The starting design is a 91-residue minibinder that lies against ribosome-binding factor A from Bacteroidota. Nothing here comes from an experiment: the structures and all effects on binding are computed.

Target: METKRQQKVARLLQKELAEIFQNETHLTSNQDLITVTQVNISKDLSVVRVFLSIFSTKDKMLTLNLINDKKKEIRFKLGQRIKNQLRAVPELIFYLDDTLDHLENIDNLLKK

Starting design: SFLEALKKVQKLAEKKFKEIFPKKKLKLKIEKGPSDNEAIVPVKLDDDEFLIRLQESKNGKLFVAIMEGENYPALKTVAIIKILVYHIRNQ

Here is the predicted structure of the unmutated complex.
């Protein structure tokens, strides 16, 4: 059961994380689309679970691995953006949202 | 500009979405976001209304999208985003 505070924090983190991804062009070396599909924060605000849909001209697991390799940097930048709003920076856990695998058929349809 | 490009592909994206999901009704609006590389996309999908925030990186290689809302149909929403980005990239 989410409190109003949890909801506000989740919306804040989703927006700030998207802006961090946008400004971190080194998270991708090719044409990628990253969608933050869901952000869940724990009741004690200590852990944030970030669900990503990744479409890449490369293997999407390579993009996820790059994101995980930069997790400390991402968390540090998140902390700088939210320092006046949260007492502690939550731990980040990134999940690949692979329930959307059916979208590969959409890629074929888009190509004609 | 990013906004102009997105407005240019709006109707094409709605048409392509209907080809892929013929039983769904989709209406999109393209609005300027807080910056030149960001757009707000109000979506009406059947009875559902939500927002997509879509951002293009400075080098044009990365698009980042987020949903604003609590109840959105995840698969169809990501499909809308993919269709928009595909058409922008192939202009």
């Amino acid at each position: 059961m989410e409190t109003k505070r949890q909801q506000k924090v989740a919306r804040l983190l989703q927006k700030e994380l998207a802006e961090i991804f946008q400004n971190e062009t080194h998270l991708t070396s090719n044409q990628d689309l990253i969608t933050v599909t869901q952000v869940n924060i724990s009741k004690d605000l200590s852990v944030v679970r970030v669900f990503l849909s990744i479409f890449s001209t490369k293997d999407k697991m390579l993009t996820l691995n790059l994101i995980n390799d930069k997790k400390k940097e991402i968390r540090f930048k998140l902390g700088q953006r939210i320092k006046n709003q949260l007492r502690a920076v939550p731990e980040l856990i990134f999940y690949l949202d692979d329930t959307l695998d059916h979208l590969e058929n959409i890629d074929n349809l888009l190509k004609k | 500009s990013f906004l102009e490009a997105l407005k240019k592909v709006q109707k094409l994206a709605e048409k392509k979405f209907k080809e892929i999901f013929p039983k769904k009704k989709l209406k999109l609006k393209i609005e300027k976001g807080p910056s030149d590389n960001e757009a707000i996309v109000p979506v009406k999908l059947d009875d559902d209304e939500f927002l997509i925030r879509l951002q293009e990186s400075k080098n044009g290689k990365l698009f980042v999208a987020i949903m604003e809302g609590e109840n959105y149909p995840a698969l169809k929403t990501v499909a809308i985003i993919k269709i928009l980005v595909y058409h922008i990239r192939n202009q």

The binder's fourth strand pairs with the target through backbone hydrogen bonds, from Phe63 and Ala65 to target Asp32, Ile34 and Val36. Its second helix covers target Leu33, Phe55, Leu100, Leu103 and Leu110, while its first helix reaches target Ile106, Leu109 and Leu110. Each mutant is made from, and compared with, the best design so far, called the parent.

Problem: Is predicted binding enhanced by p.Ala65Ser with p.Ile66His?

Solution: No, it is greatly diminished, and no reliable pose emerges. In the parent's fourth strand, Ala65 rests on target Thr35, and Ile66 on target Gln14, Ala18 and Val36. Polar replacements may suit this partly nonpolar patch poorly.

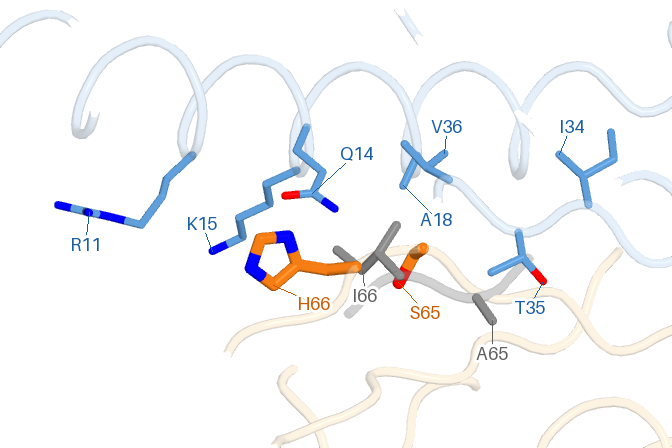
The p.Ala65Ser and p.Ile66His mutant is laid onto the parent's pose, with old side chains gray, new ones orange and target residues, including Gln14, Thr35 and Val36, blue. The close-ups each come from a single predicted structure, whose polar contacts are dashed; the text counts only contacts that most of the models share.

Problem: True or false: with p.Arg53Trp and p.Asn59Thr, the mutant is predicted to bind less tightly than the parent.

Solution: True, far less tightly, and its placement is uncertain. Binder Arg53, on the third strand, sits near the like charge of target Lys15, and binder Asn59 only grazes target Thr25. These contacts do not explain the loss.

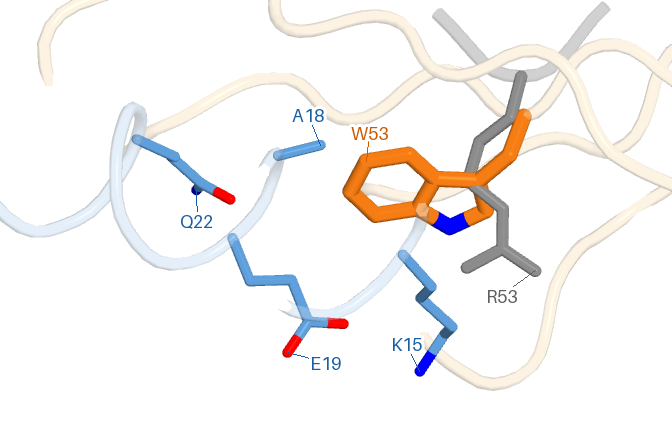
The p.Arg53Trp change is shown with target Lys15, Ala18, Glu19 and Gln22.

Problem: Is modelled binding lower or higher after p.Met67Arg and p.Glu70Leu?

Solution: Much lower, with no dependable pose. In the parent, the backbone of Met67 hydrogen-bonds to target Gln14, and loop residue Glu70 brushes target Gln7. Both changes make the binder more positive, possibly a drawback beside a target helix rich in lysine and arginine.

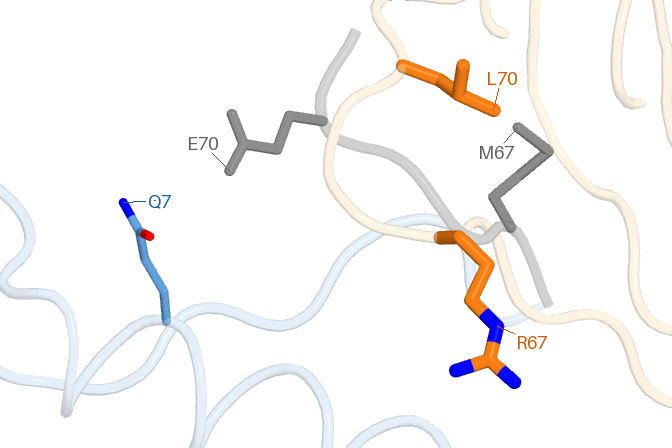
The p.Met67Arg and p.Glu70Leu mutant is laid onto the parent's pose near target Gln7.

Problem: Do p.Glu56Ser and p.Val85Ala together favour or disfavour predicted binding?

Solution: They strongly disfavour it, leaving the pose unresolved. Binder Glu56 scarcely reaches target Gln22, whereas Val85, on the binder's second helix, rests against target Leu33. Trimming that hydrophobic contact is a plausible cause, though neither change is tested alone.

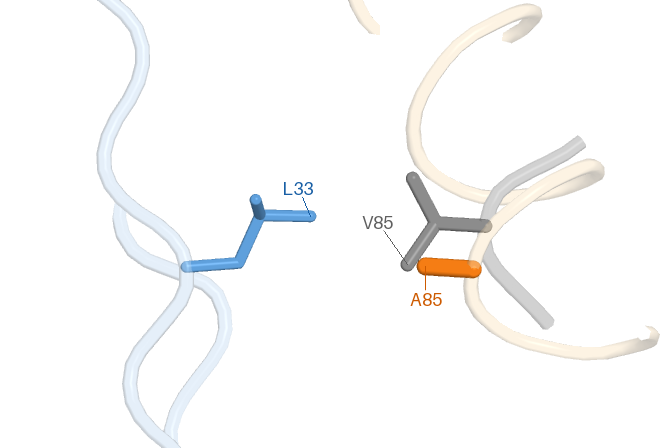
The p.Val85Ala change is shown with target Leu33.

Problem: Do p.Leu75Gly and p.Lys82Arg improve complementarity at the modelled interface?

Solution: Yes, predicted binding improves greatly, and this mutant becomes the parent. On the binder's second helix, Leu75 lies against target Leu100 and Leu103; glycine merely skims the former. Binder Lys82 meets target Phe55 and Leu103 and forms a salt bridge with Asp107, whereas arginine lies against target Leu33 and Phe55. Elsewhere, binder Gln55 gains a hydrogen bond to target Glu19. Arginine's broad, flat end may cover its patch better, but the credit belongs to the pair.

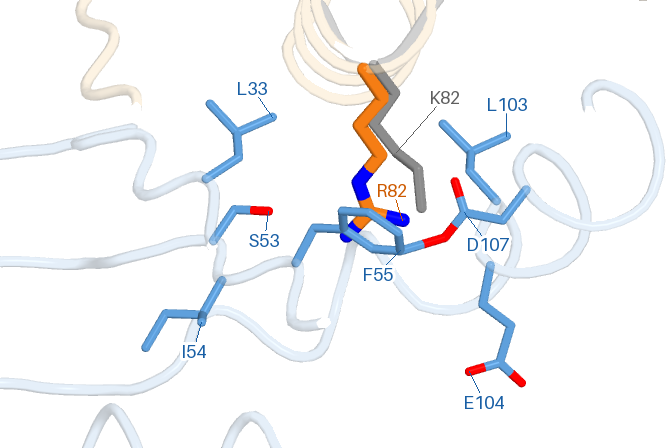
The p.Lys82Arg change is shown with target Leu33, Phe55, Leu103 and Asp107.

Problem: What is the impact of p.Glu68Gly and p.Val78Asn on computed binding strength?

Solution: It falls sharply, and the mutant cannot be placed with confidence. The parent's Glu68 forms a salt bridge with target Lys15, and its Val78 nestles against target Ser53 and Leu100. Glycine cannot keep the bridge, and asparagine is probably a poor neighbour for leucine.

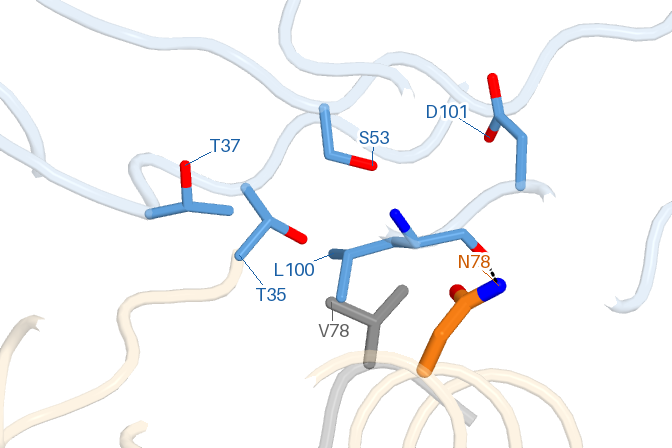
The p.Val78Asn change is shown with target Thr35, Ser53 and Leu100.

Problem: Is predicted binding enhanced by p.Leu62Gln with p.Val78Tyr?

Solution: No, it is much diminished. On the binder's fourth strand, Leu62 touches target Thr28, Asp32 and Ile34; glutamine keeps only Asp32. Binder Tyr78 adds contacts with target Thr35 and Leu103 and a hydrogen bond to Ser53, yet binder Phe21 loses target Ile106, and binder Val64 loses target Ala18. The large ring may disturb the wider fit.

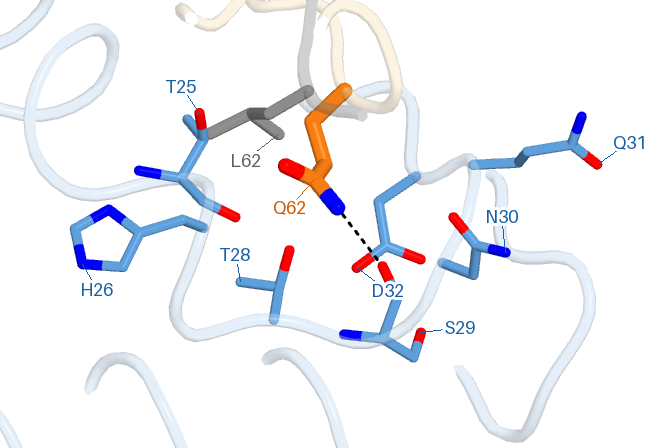
The p.Leu62Gln change is shown with target Thr28, Gln31 and Asp32.

Problem: True or false: with p.Ser57Gly and p.Tyr72His, the mutant is expected to bind less tightly than the parent.

Solution: True, by a wide margin. Both changes lie in binder loops. Tyr72 hydrogen-bonds to the backbone of target Thr37, which the shorter histidine hardly reaches. Binder position 57 makes only glancing contact either way, so the lost bond, or added flexibility from glycine, may be responsible.

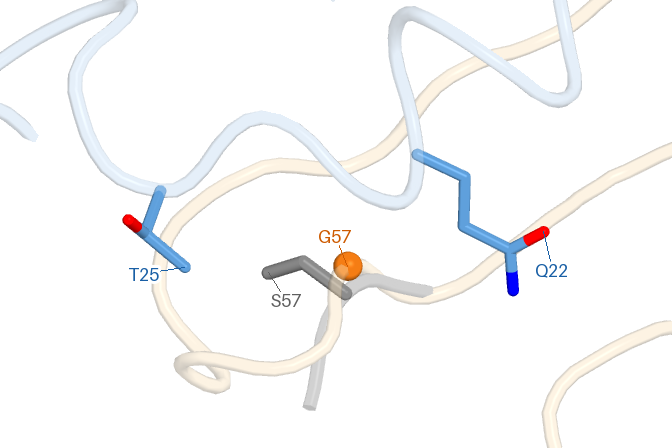
The p.Ser57Gly change is shown with target Gln22 and Thr25.

Problem: Is modelled binding lower or higher after p.Ala79Val and p.Tyr86Ser?

Solution: Far lower. On the binder's second helix, position 79 touches target Ile106 as either residue. Binder Tyr86 leans on target Leu110 and hydrogen-bonds to its backbone. Serine does neither, which probably explains the drop.

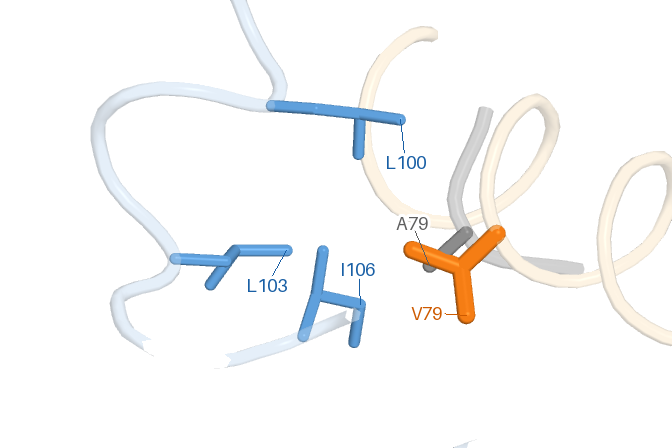
The p.Ala79Val change is shown with target Leu100, Leu103 and Ile106.

Problem: Do p.Phe63Val and p.Gly75Leu together favour or disfavour predicted binding?

Solution: They disfavour it. Binder Val63 preserves the strand pairing and adds contact with target Leu33, while the restored Leu75 meets target Thr99, His102 and Leu103. However, binder Arg82 trades target Leu33 for Leu100, suggesting that the helix settles less favourably.

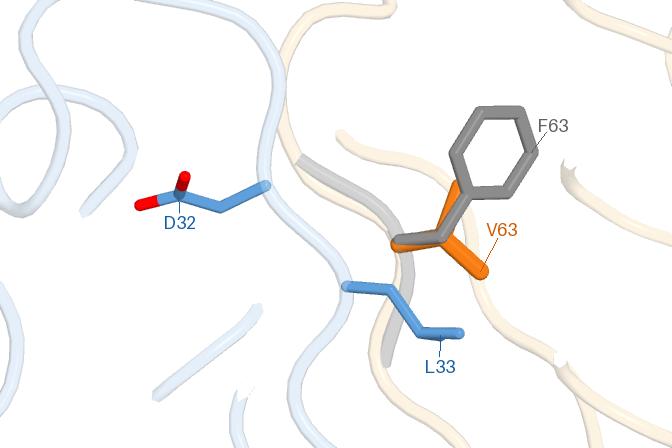
The p.Phe63Val change is shown with target Asp32 and Leu33.

Problem: Do p.Glu56Ile and p.Tyr86Phe improve complementarity at the modelled interface?

Solution: No, predicted binding worsens greatly. Binder position 56 keeps its backbone hydrogen bond to target Gln22. Binder Phe86 still touches target Leu110 but lacks the hydroxyl to bond to its backbone. That loss may matter, although the binder also gives up contacts from Phe21 to target Ile106 and from Ile66 to target Val36.

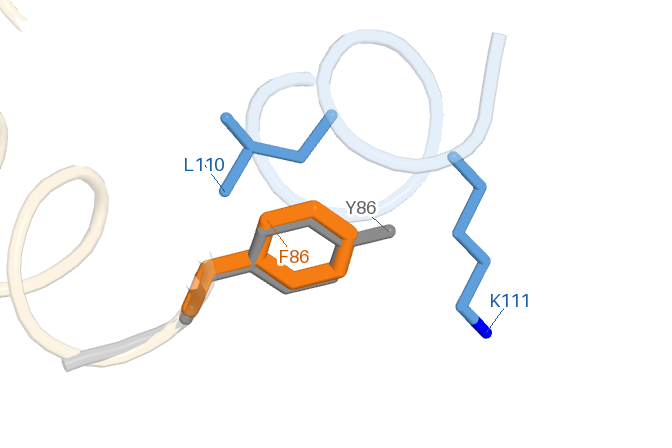
The p.Tyr86Phe change is shown with target Leu110 and Lys111.

Problem: How do p.Tyr86Lys and p.Arg89Lys affect computed binding strength?

Solution: It decreases steeply, and the pose shifts. Binder Lys86 leaves target Leu110 for the backbone of Gln31. Binder Arg89, a helical turn further on, touches target Gln31 and hydrogen-bonds to the backbone of Asp32, but lysine there holds no lasting contact. This end of the helix seems to lose its anchoring.

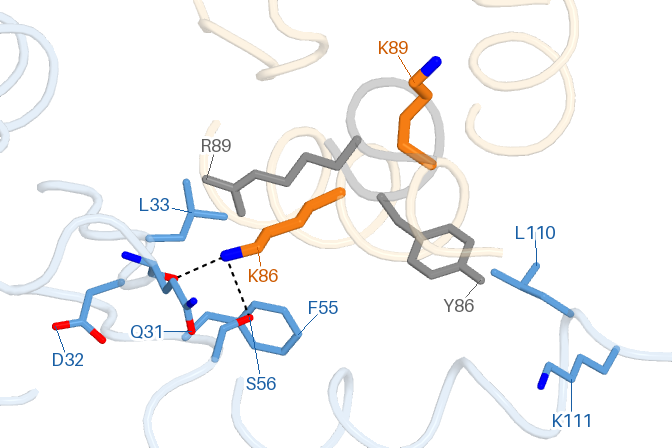
The p.Tyr86Lys and p.Arg89Lys changes are shown with target Gln31, Asp32 and Leu110.

Problem: Is predicted binding enhanced by p.Tyr86Lys with p.Ile88Leu?

Solution: No, it is severely diminished. Here binder Lys86 stays against target Leu110, but without tyrosine's hydrogen bond. Binder position 88 has no consistent target contact as either residue, so losing the tyrosine is the likelier cause.

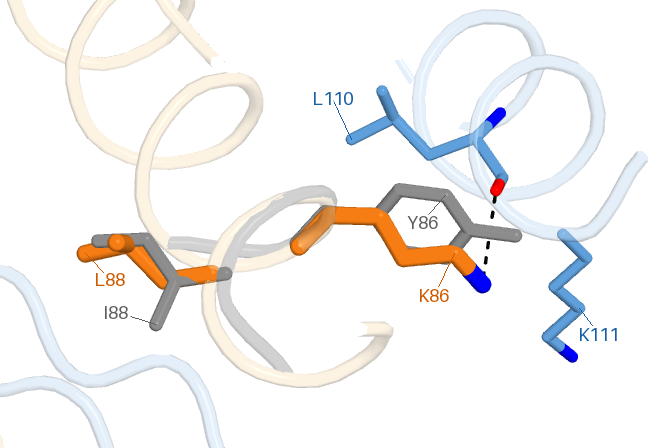
The p.Tyr86Lys and p.Ile88Leu changes are shown with target Leu110 and Lys111.

Problem: True or false: with p.Gln55Phe and p.Leu62Asn, the mutant is predicted to bind less tightly than the parent.

Solution: False; it is predicted to bind more tightly and becomes the parent. On the binder's third strand, Phe55 gives up glutamine's hydrogen bond to target Glu19 but spreads over target Ala18, Glu19 and Gln22. Binder Asn62 replaces leucine's packing with hydrogen bonds to target Thr28 and the backbone of Gln31 and Asp32, although binder Lys61 loses its backbone bond to that aspartate. A ring may suit the helix face, and a short amide the polar loop; either could drive the gain.

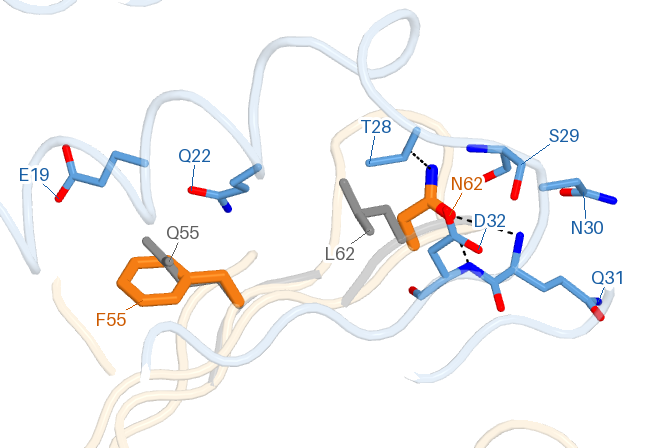
The p.Gln55Phe and p.Leu62Asn changes are shown with target Glu19, Gln22, Thr28 and Asp32.

Problem: Is modelled binding lower or higher after p.Ala39Val and p.Arg89Lys?

Solution: Lower. Position 39, on the binder's second strand, makes no stable target contact before or after. Binder Arg89 hydrogen-bonds to the backbone of target Gln31 and Asp32, whereas lysine reaches only Gln31. Arginine's branched end probably bridges this loop better, though binder Asn37 also loses a backbone bond to target Gln22.

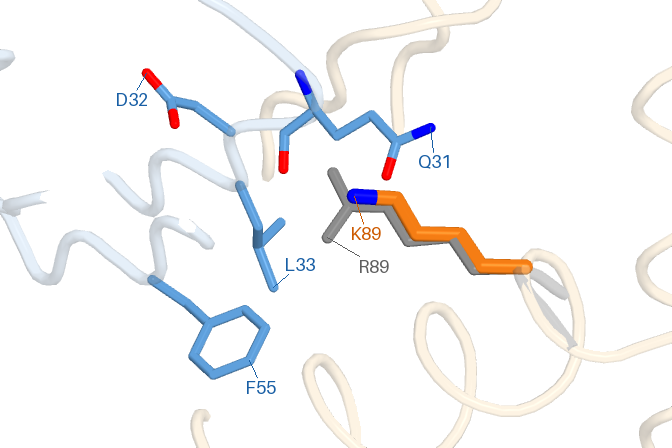
The p.Arg89Lys change is shown with target Gln31, Asp32 and Leu33.

Problem: Do p.Glu56Lys and p.Ser57Ala together favour or disfavour predicted binding?

Solution: They favour it, and both are kept. Binder Lys56 retains the backbone bond to target Gln22, and Ala57 settles against that glutamine, which serine only brushes. Nearby, binder Lys58 gains a backbone bond to target Gln22 and contact with Asn23, and binder Lys61 meets target Gln31. The benefit may come from the whole loop sitting more snugly.

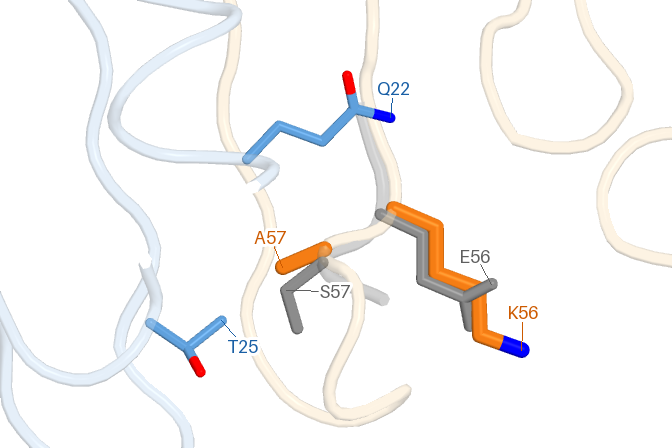
The p.Glu56Lys and p.Ser57Ala changes are shown with target Gln22 and Thr25.

This mutant is the best overall, with a confidently modelled interface and far better predicted binding than the start. It carries p.Gln55Phe, p.Glu56Lys, p.Ser57Ala, p.Leu62Asn, p.Leu75Gly and p.Lys82Arg.

Final design: SFLEALKKVQKLAEKKFKEIFPKKKLKLKIEKGPSDNEAIVPVKLDDDEFLIRLFKAKNGKNFVAIMEGENYPAGKTVAIIRILVYHIRNQ

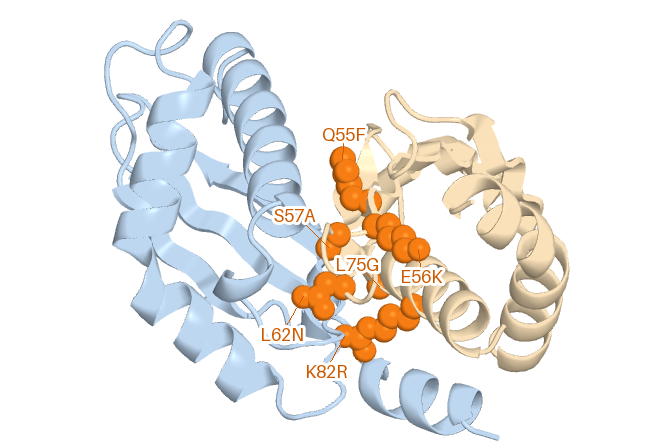
The final complex is shown with the target pale blue, the binder pale orange and side chains that differ from the start as orange spheres.

Against this target, the predictions favour a binder strand that pairs through positions 63 and 65 with target Asp32 to Val36, keeps nonpolar Ala65 and Ile66, and offers Asn62 to the adjoining target loop. Around target Ala18 and Gln22, they favour an aromatic ring at binder position 55, followed by Lys56 and a small Ala57. On the binder's second helix, they favour Gly75, compact hydrophobic residues at 78 and 85, Arg82 over target Leu33 and Phe55, Tyr86 against target Leu110, and Arg89 reaching the backbone of target Gln31 and Asp32.

They discourage replacing binder Tyr86, shortening Arg89, putting asparagine or tyrosine at 78, and adding polar side chains at 65 and 66. Because every mutant carries a pair of changes, each preference for a single position remains an inference.